Designing an antibody Fv against an MmcQ/YjbR family DNA-binding protein

Target, an MmcQ/YjbR family DNA-binding protein: MARPLRRGQRDAQGRHGSGLLGTSPMTYEEMRAIVLAFPGAEEGKSYGKPAFLVNGKFFTRLRREDQSLVLMDVSFDEREMLMEAEPGTFHITPHYKDYPSVLARMATLHPGSFRNFLERRFRKIAKKAALKAWEAGQD

Starting Fv, with VH and VL each numbered sequentially: VH: EVKLVESGGGLVKPGGSLKLSCAASGFTFSEKSLSWVRQSPEKRLEWVAEVSPNGKRKYYPDTVTGRFTISRDNAKNILYLEMSSLRSEDTAMYYCTRMTYSELTGTMESYWGQGTLVTVSA VL: DILLTQSPASLSASVGETVTITCRASENINKYLAWYQQKQGKSPQLLVYNADSLEEGVPSRFSGSGSDTQFSLKINTLQPEDFGTYYCQHYAKWLITFGGGTKLEIK

A model of the two together, with the target as the first chain:
Amino acid sequence: MARPLRRGQRDAQGRHGSGLLGTSPMTYEEMRAIVLAFPGAEEGKSYGKPAFLVNGKFFTRLRREDQSLVLMDVSFDEREMLMEAEPGTFHITPHYKDYPSVLARMATLHPGSFRNFLERRFRKIAKKAALKAWEAGQD
Amino acid sequence: EVKLVESGGGLVKPGGSLKLSCAASGFTFSEKSLSWVRQSPEKRLEWVAEVSPNGKRKYYPDTVTGRFTISRDNAKNILYLEMSSLRSEDTAMYYCTRMTYSELTGTMESYWGQGTLVTVSA
Amino acid sequence: DILLTQSPASLSASVGETVTITCRASENINKYLAWYQQKQGKSPQLLVYNADSLEEGVPSRFSGSGSDTQFSLKINTLQPEDFGTYYCQHYAKWLITFGGGTKLEIK
């Protein structure tokens, strides 16, 4: 499991770990490392497509169609605000219109932002033990 | 039980205006996109408008863009279609629809009202 | 815009026969295709979604198949209640479109 980036730290591709200041696109391996750093996160399938799961529930996935990450637990109002503020990053397709979620293009989504969206989802779907383990690992 | 009940149809002259309503029940209204689909006398089906759950995004085909306005009142659970500059080719049965689908769930639901008739003639 | 070309436009068949209706998309729509049945005086009713998934309550004599641009609806052992008009519909893009319909008459 790849270690998550610390605040202010750049990875080998020059990306910031948080603070939303990175300039290089997040790679698939960097995205995967961020996801799998959450306790109990695992690779699986959702509706026949590769996905990441926590507690047997959908966590996120990379869509091959447009290289976008599926960010869950984003209200319809927040989604609209994100798409208005950063339309180059955040968008939806008709298959996400009625689900509280937003799509984020991996090429422009900052790794720190991605981690923050994942934390929100993780806190909602993880078992108590996994959440405590994750919280104990944060500084 | 999902229910969609349209009203406001009638006879209108070319160039006129009409506002349709759809009273919805049996689901959490503010969580679903809603649409209008019309069926011509020749039985051709055409989707003519859709509005997002919070009302901020609206979609139309070129055939009605600039003439039709979809809107919703999430406090009253009512969907609207305002039609202006009506033409004879707008004569149709207008259905209120809820089409819910997602690649996340791999399912589709499609609910239709009984329709309200709009006739545009001289 | 995605054009759905449905054929045949009309079809007559006897009870007990098997019929097939086709729908061709002008571009790749993956499996995002639905089939509807419309009986006289009623609104359309969903039969099949995702090209081959039967809606709850639809008899197993109905089956859908296909992907990408070529799709079919098959009705095995046709029953008197199956007459009506059948439509395909895609939901691959924001602009939803329908096929022109197939009128099925039972003889």

All structures and binding effects here are computed predictions, not measurements.

Q: What do VH K32R, M99E, T100S and G106D do together?

A: The modelled interface improves, and this variant becomes the parent. VH Arg32 rests against target Asp98 and VH Ser100 hydrogen-bonds to it, where the old residues only grazed it. VH Glu99 keeps the backbone hydrogen bond to target Lys97, while VH Asp106 has no steady partner. Closer engagement of Asp98 may outweigh some contacts lost by VH Tyr101 and Ser102, though no swap is tested alone.

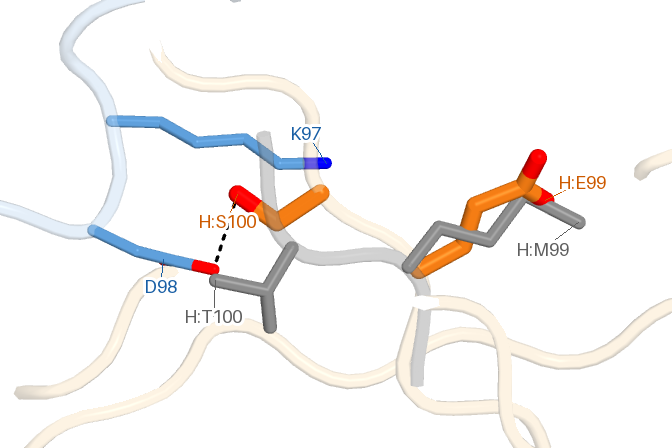
VH M99E and T100S near target Lys97 and Asp98, with old side chains gray, new ones orange and target residues blue. The close-ups each come from a single predicted structure, whose polar contacts are dashed; only those that persist from model to model count as bonds in the text.

Q: How do VH K56R, E99G, E103V and T105L compare with that parent?

A: They rank far lower. In CDR-H3, Val103 stays against target Tyr96 but cannot make glutamate's hydrogen bond to it or its salt bridges to target Arg61 and Arg63. VH Gly99 loses hold of target Lys97. VH Arg56 gains a salt bridge to target Glu84 and VH Leu105 reaches target Tyr99, apparently too little compensation.

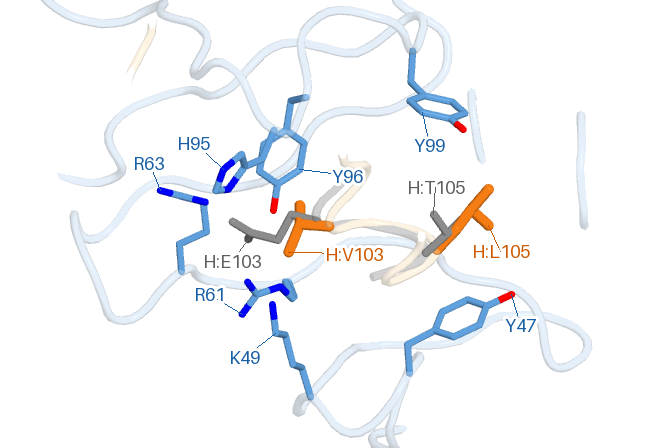
VH E103V and T105L with target Tyr47, Arg61, Arg63, Tyr96 and Tyr99.

Q: What about VH S30D, E31Y and S100L?

A: This set is predicted to be harmful. VH Tyr31 settles against target Phe76 and Pro100, which VH Asp30 adds little to. VH Leu100 lies against target Lys97 and Asp98 but lacks serine's hydrogen-bonding hydroxyl, and VH Glu99 loses its backbone bond to Lys97. Nonpolar bulk seems a poor substitute for hydrogen bonds on this charged loop.

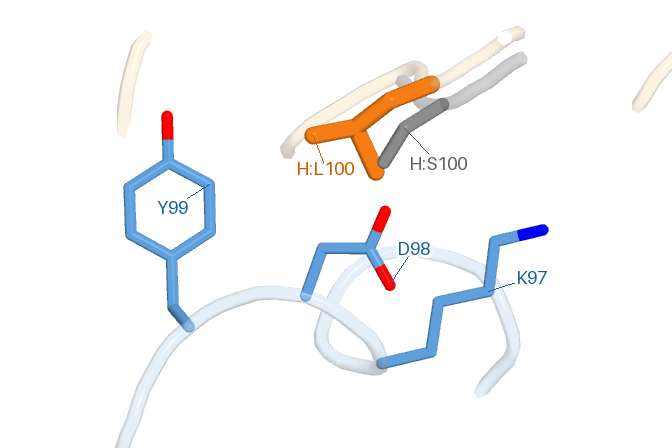
VH S100L beside target Lys97, Asp98 and Tyr99.

Q: How does the parent respond to VH R32K, Y101T, E103F and T105W?

A: The calculation strongly disfavors the variant and cannot place it reliably, so its contacts are unknown. In the parent, VH Tyr101 lies against target His95 and VH Glu103 pairs with target arginines. Shrinking the first and removing the charge of the second could undermine CDR-H3.

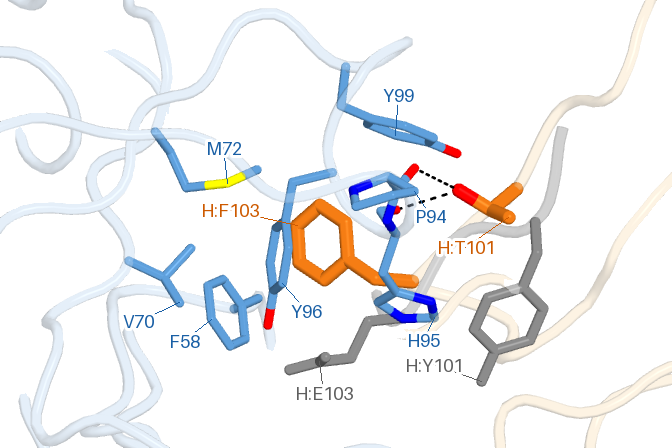
VH E103F and Y101T with target Phe58, His95, Tyr96 and Tyr99.

Q: And VH S33Y, K56T, R57N and L104E?

A: These are expected to reduce affinity sharply, and no dependable pose emerges. The parent's VH Leu104 sits among target Phe58, Met72, Tyr96 and Tyr99, a nonpolar setting that should suit a carboxylate poorly. The swaps also remove the VH Ser33 hydroxyl that bonds to target Asp98 and the VH Arg57 charge that pairs with target Glu80.

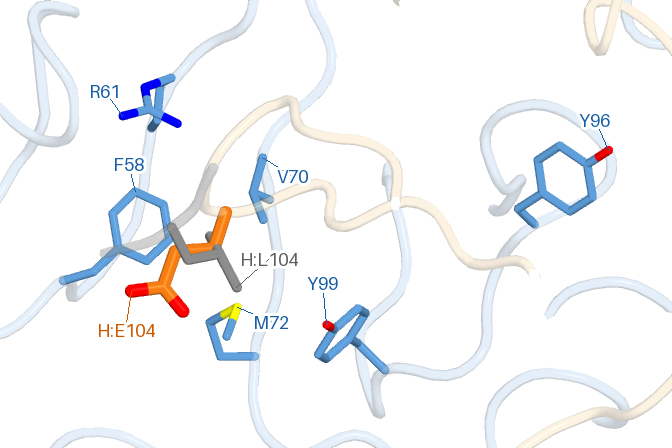
VH L104E among target Phe58, Met72, Tyr96 and Tyr99.

Q: What happens with VH E31Y, S33L, R57N and Y101F?

A: The variant ranks far lower, with its placement uncertain. VH Phe101 retains a ring that could meet target His95, so it looks the mildest swap. Likelier causes are the leucine at VH 33, which has no hydroxyl for target Asp98, and the uncharged asparagine at VH 57, facing target Glu80.

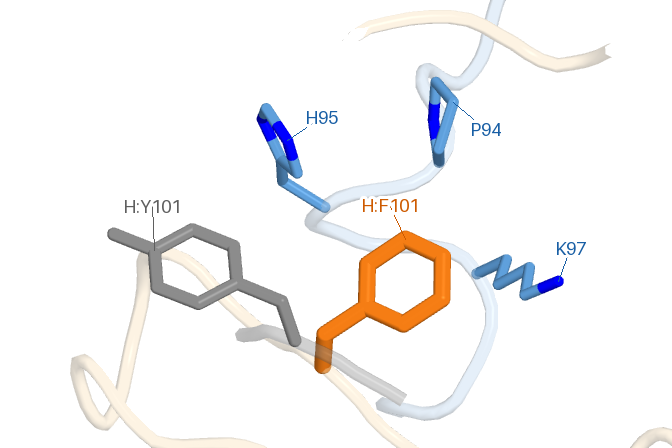
VH Y101F near target Pro94, His95 and Lys97.

Q: How do VH S30T, R32N and E103Y fare?

A: They are predicted to be very harmful, and the pose is unresolved. Tyrosine at VH 103 can hydrogen-bond, but cannot replace glutamate's charge beside target Arg61 and Arg63. Asparagine at VH 32 also gives up arginine's reach and positive charge near target Asp98.

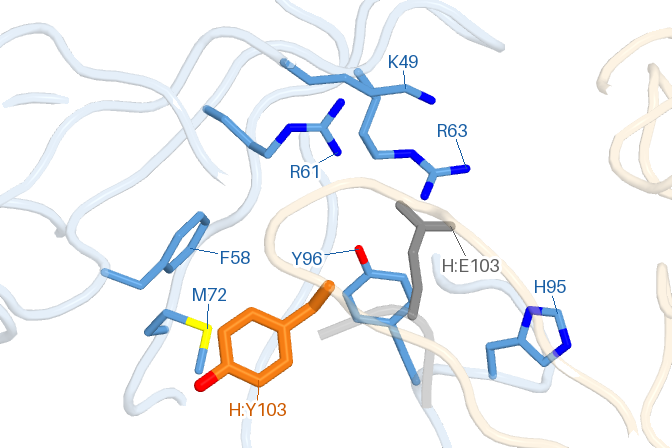
VH E103Y with target Lys49, Arg61, Arg63, His95 and Tyr96.

Q: What is the effect of VH R32I, S33I, P53A and Y101A?

A: The ranking drops steeply, and the model gives no trustworthy arrangement. The isoleucines put branched hydrocarbon in CDR-H1 where polar side chains met target Asp98. The alanines trim VH residues that lay against target Phe76 and His95. Either change could contribute.

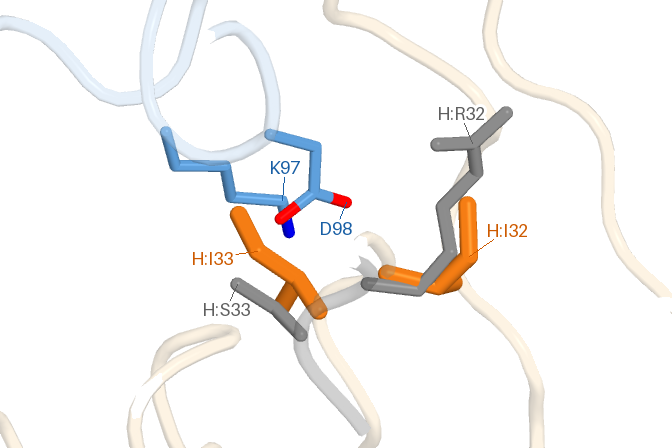
VH S33I and R32I near target Lys97 and Asp98, with the variant laid onto the parent's pose.

Q: What comes of VH S33N and E103F with VL Y91N and K93V?

A: The combination is heavily disfavored by the calculation, again without a reliable pose. VH Asn33 is polar, but may be too large for serine's place against target Lys97 and Asp98. VH Glu103 loses its charge once more, and VL Tyr91, whose backbone bonds to target His95, changes too, so the causes cannot be separated.

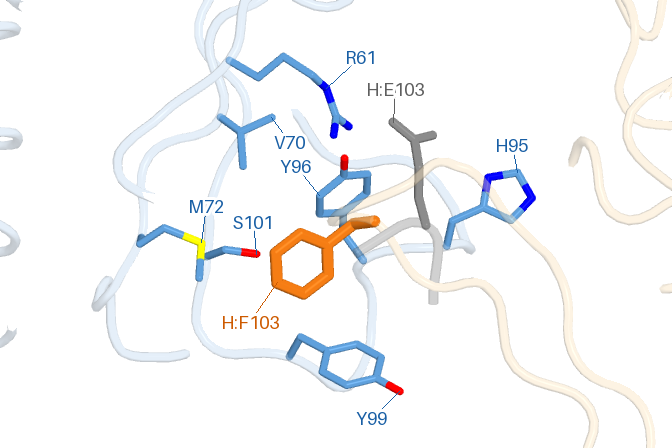
VH E103F with target Arg61, Met72, His95, Tyr96 and Tyr99.

Q: What do VH P53I, R57H and S100N do?

A: The modelled interface deteriorates greatly. VH Ile53 still meets target Phe76 and VH Asn100 still bonds to target Asp98, but VH His57 offers target Glu80 a hydrogen bond in place of a salt bridge. The unchanged VH Asn54 loses its contacts with target Phe76 and Asp77, perhaps because replacing the neighboring proline shifts CDR-H2.

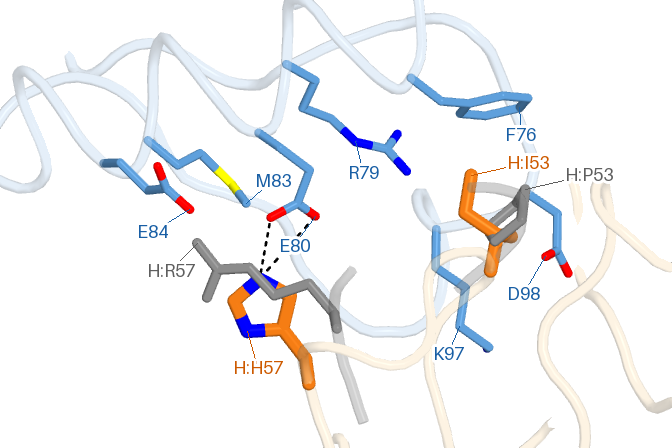
VH P53I and R57H with target Phe76, Glu80 and Met83.

Q: How about VH E31Q with VL A92N and L95P?

A: This variant ranks higher and becomes the parent, carrying the earlier four swaps forward. The swapped residues' contacts do not explain why: VH Gln31 and VL Asn92 only skim the target, as their predecessors did, and VL Pro95 has no steady contact. Elsewhere, VH Arg57 reaches target Met83, and VH Asp106 replaces VH Thr105 against target Tyr47. Removing a negative charge near target Asp98, or stiffening CDR-L3 with proline, might help.

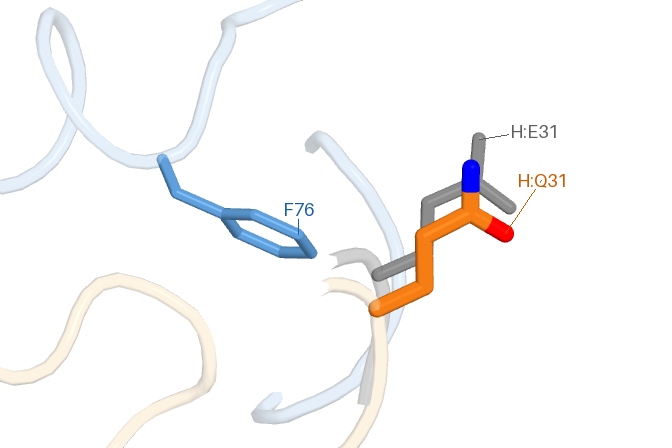
VH E31Q beside target Phe76.

Q: What follows from VH D106G with VL K93E and I96L?

A: The set is predicted to be harmless but no better, so the parent stays. VH Gly106 largely lets go of target Tyr47, and both VL positions remain at the fringe of target Pro94. New contacts from VH Ser102 and Glu103 may offset the loss, and Asp106 appears dispensable in this combination.

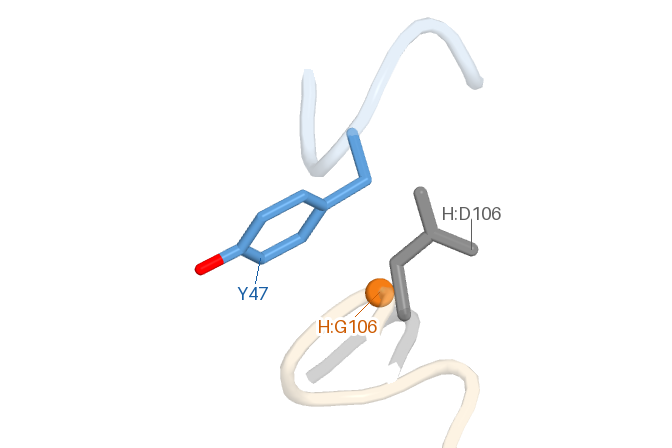
VH D106G beside target Tyr47.

Q: And VH S102L with VL Y32N, Y91L and K93I?

A: The ranking is essentially unchanged, and the parent is kept. VL Asn32 trades tyrosine's hydrogen bond to target Glu65 for one to target His95. VL Leu91 preserves the bond to His95, which comes from the backbone and needs no ring. VH Leu102 gains contact with target Tyr99, while VH Glu103 loses the parent's salt bridge to target Lys49. Gains and losses seem to balance.

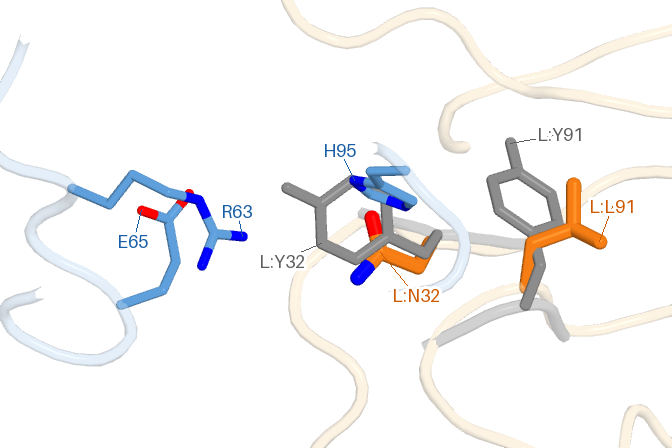
VL Y32N and Y91L with target Arg63, Glu65 and His95.

Q: What do VH S30T and N54D do alongside VL K93R?

A: A large reduction in affinity is expected. VH Asn54 hydrogen-bonded to target Asp77 and the backbone of target Phe76. Aspartate has nearly the same shape, but loses those bonds and puts a negative charge beside Asp77. The other swaps stay peripheral, making this the likeliest cause.

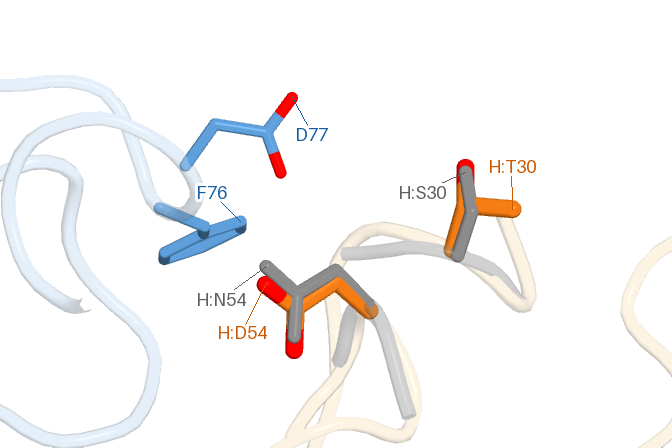
VH N54D and S30T near target Phe76 and Asp77.

Q: How do VH Y59N, S100W and L104M with VL Y91S perform?

A: They rank far below the parent. VH Met104 stays in the nonpolar pocket but misses target Tyr96, and VL Ser91 loses the backbone bond to target His95. VH Trp100 lies against target Asp98 and Tyr99, yet VH Arg32 parts from Asp98 and VH Asn54 from target Phe76. The large ring may displace neighboring loops.

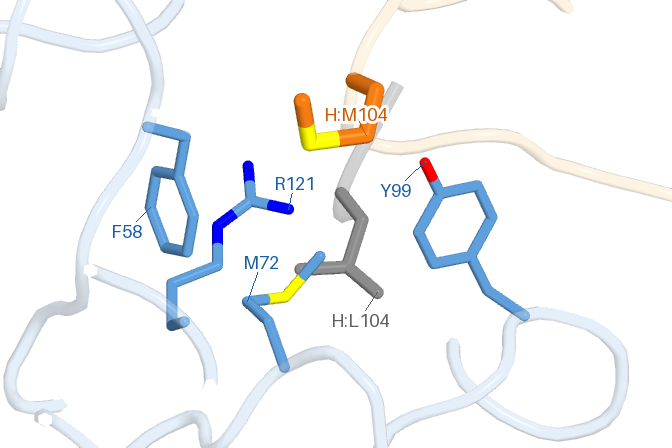
VH L104M with target Phe58, Met72 and Tyr99, with the parent laid onto the variant's pose.

Q: What about VH S33E and E99A with VL Y32G?

A: The calculation disfavors them strongly and yields no credible pose. Glutamate at VH 33 would bring a like charge to target Asp98, where serine formed a hydrogen bond. Glycine at VL 32 leaves no side chain for target His95 or Glu65.

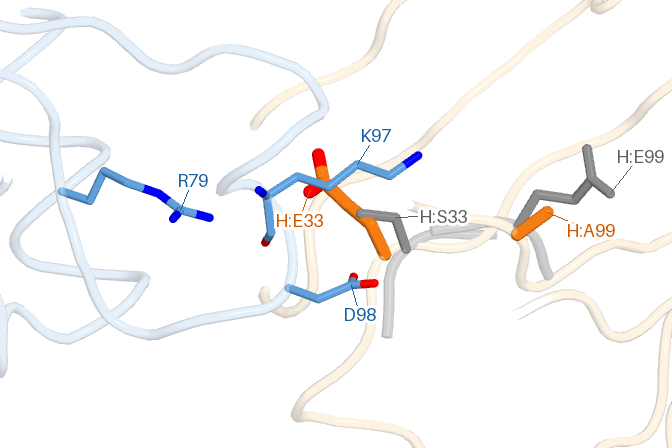
VH S33E and E99A with target Arg79, Lys97 and Asp98.

Q: What results from VH S30M and P53L with VL Y32D and K93M?

A: The modelled interface deteriorates. VL Asp32 bonds to target His95, as asparagine did, but adds a negative charge near target Glu65. VH Leu53 keeps touching target Phe76, while VH Asn54 loses Phe76 and Asp77, echoing the isoleucine variant. New hydrogen bonds from VH Arg32 apparently fail to compensate.

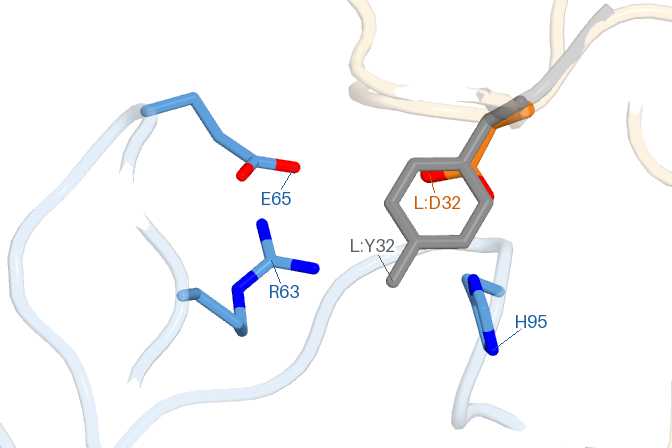
VL Y32D with target Arg63, Glu65 and His95, with the parent laid onto the variant's pose.

The best design overall carries VH E31Q, K32R, M99E, T100S and G106D with VL A92N and L95P. It ranks far higher than the start, and its interface is confidently predicted.

Final sequence: VH: EVKLVESGGGLVKPGGSLKLSCAASGFTFSQRSLSWVRQSPEKRLEWVAEVSPNGKRKYYPDTVTGRFTISRDNAKNILYLEMSSLRSEDTAMYYCTRESYSELTDTMESYWGQGTLVTVSA VL: DILLTQSPASLSASVGETVTITCRASENINKYLAWYQQKQGKSPQLLVYNADSLEEGVPSRFSGSGSDTQFSLKINTLQPEDFGTYYCQHYNKWPITFGGGTKLEIK

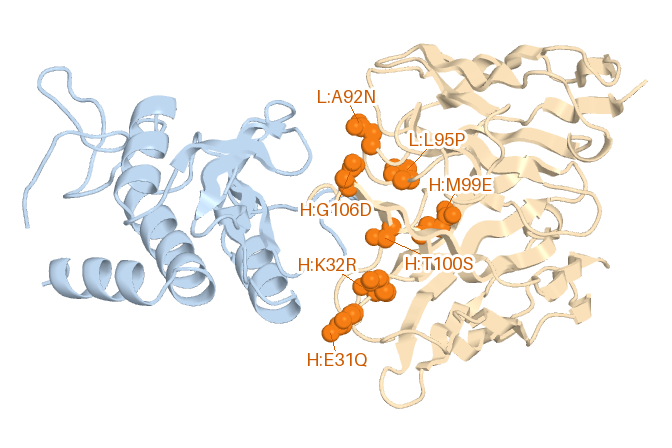
The whole final complex, with the target pale blue, the binder pale orange and side chains that differ from the start as orange spheres.

Q: What does this target want from a binder?

A: Swaps always came in groups, so each preference is an inference. Around target Lys97 and Asp98, the predictions favor small hydroxyl side chains at VH 33 and 100, with VH Arg32 alongside. VH Glu50, which pairs with Lys97, and VL Trp94, which covers target Ile92, Thr93, Pro94 and Lys97, were never varied.

In CDR-H3, they favor a glutamate at 103 for target Lys49, Arg61 and Arg63, a leucine at 104 for the nonpolar pocket, and Tyr101 against target His95. In CDR-H2, they favor Pro53 against target Phe76, the neutral hydrogen-bond donor Asn54 for target Asp77, and the positive Lys56 and Arg57 near target Glu80. VL 32 and 91 show some latitude when their contacts with His95 survive.

The predictions argue against enlarging VH 33 or 100, replacing VH Glu103 with an uncharged residue, putting charge in the VH 104 pocket, and adding acids at VH 54 or VL 32, where they face the target's own.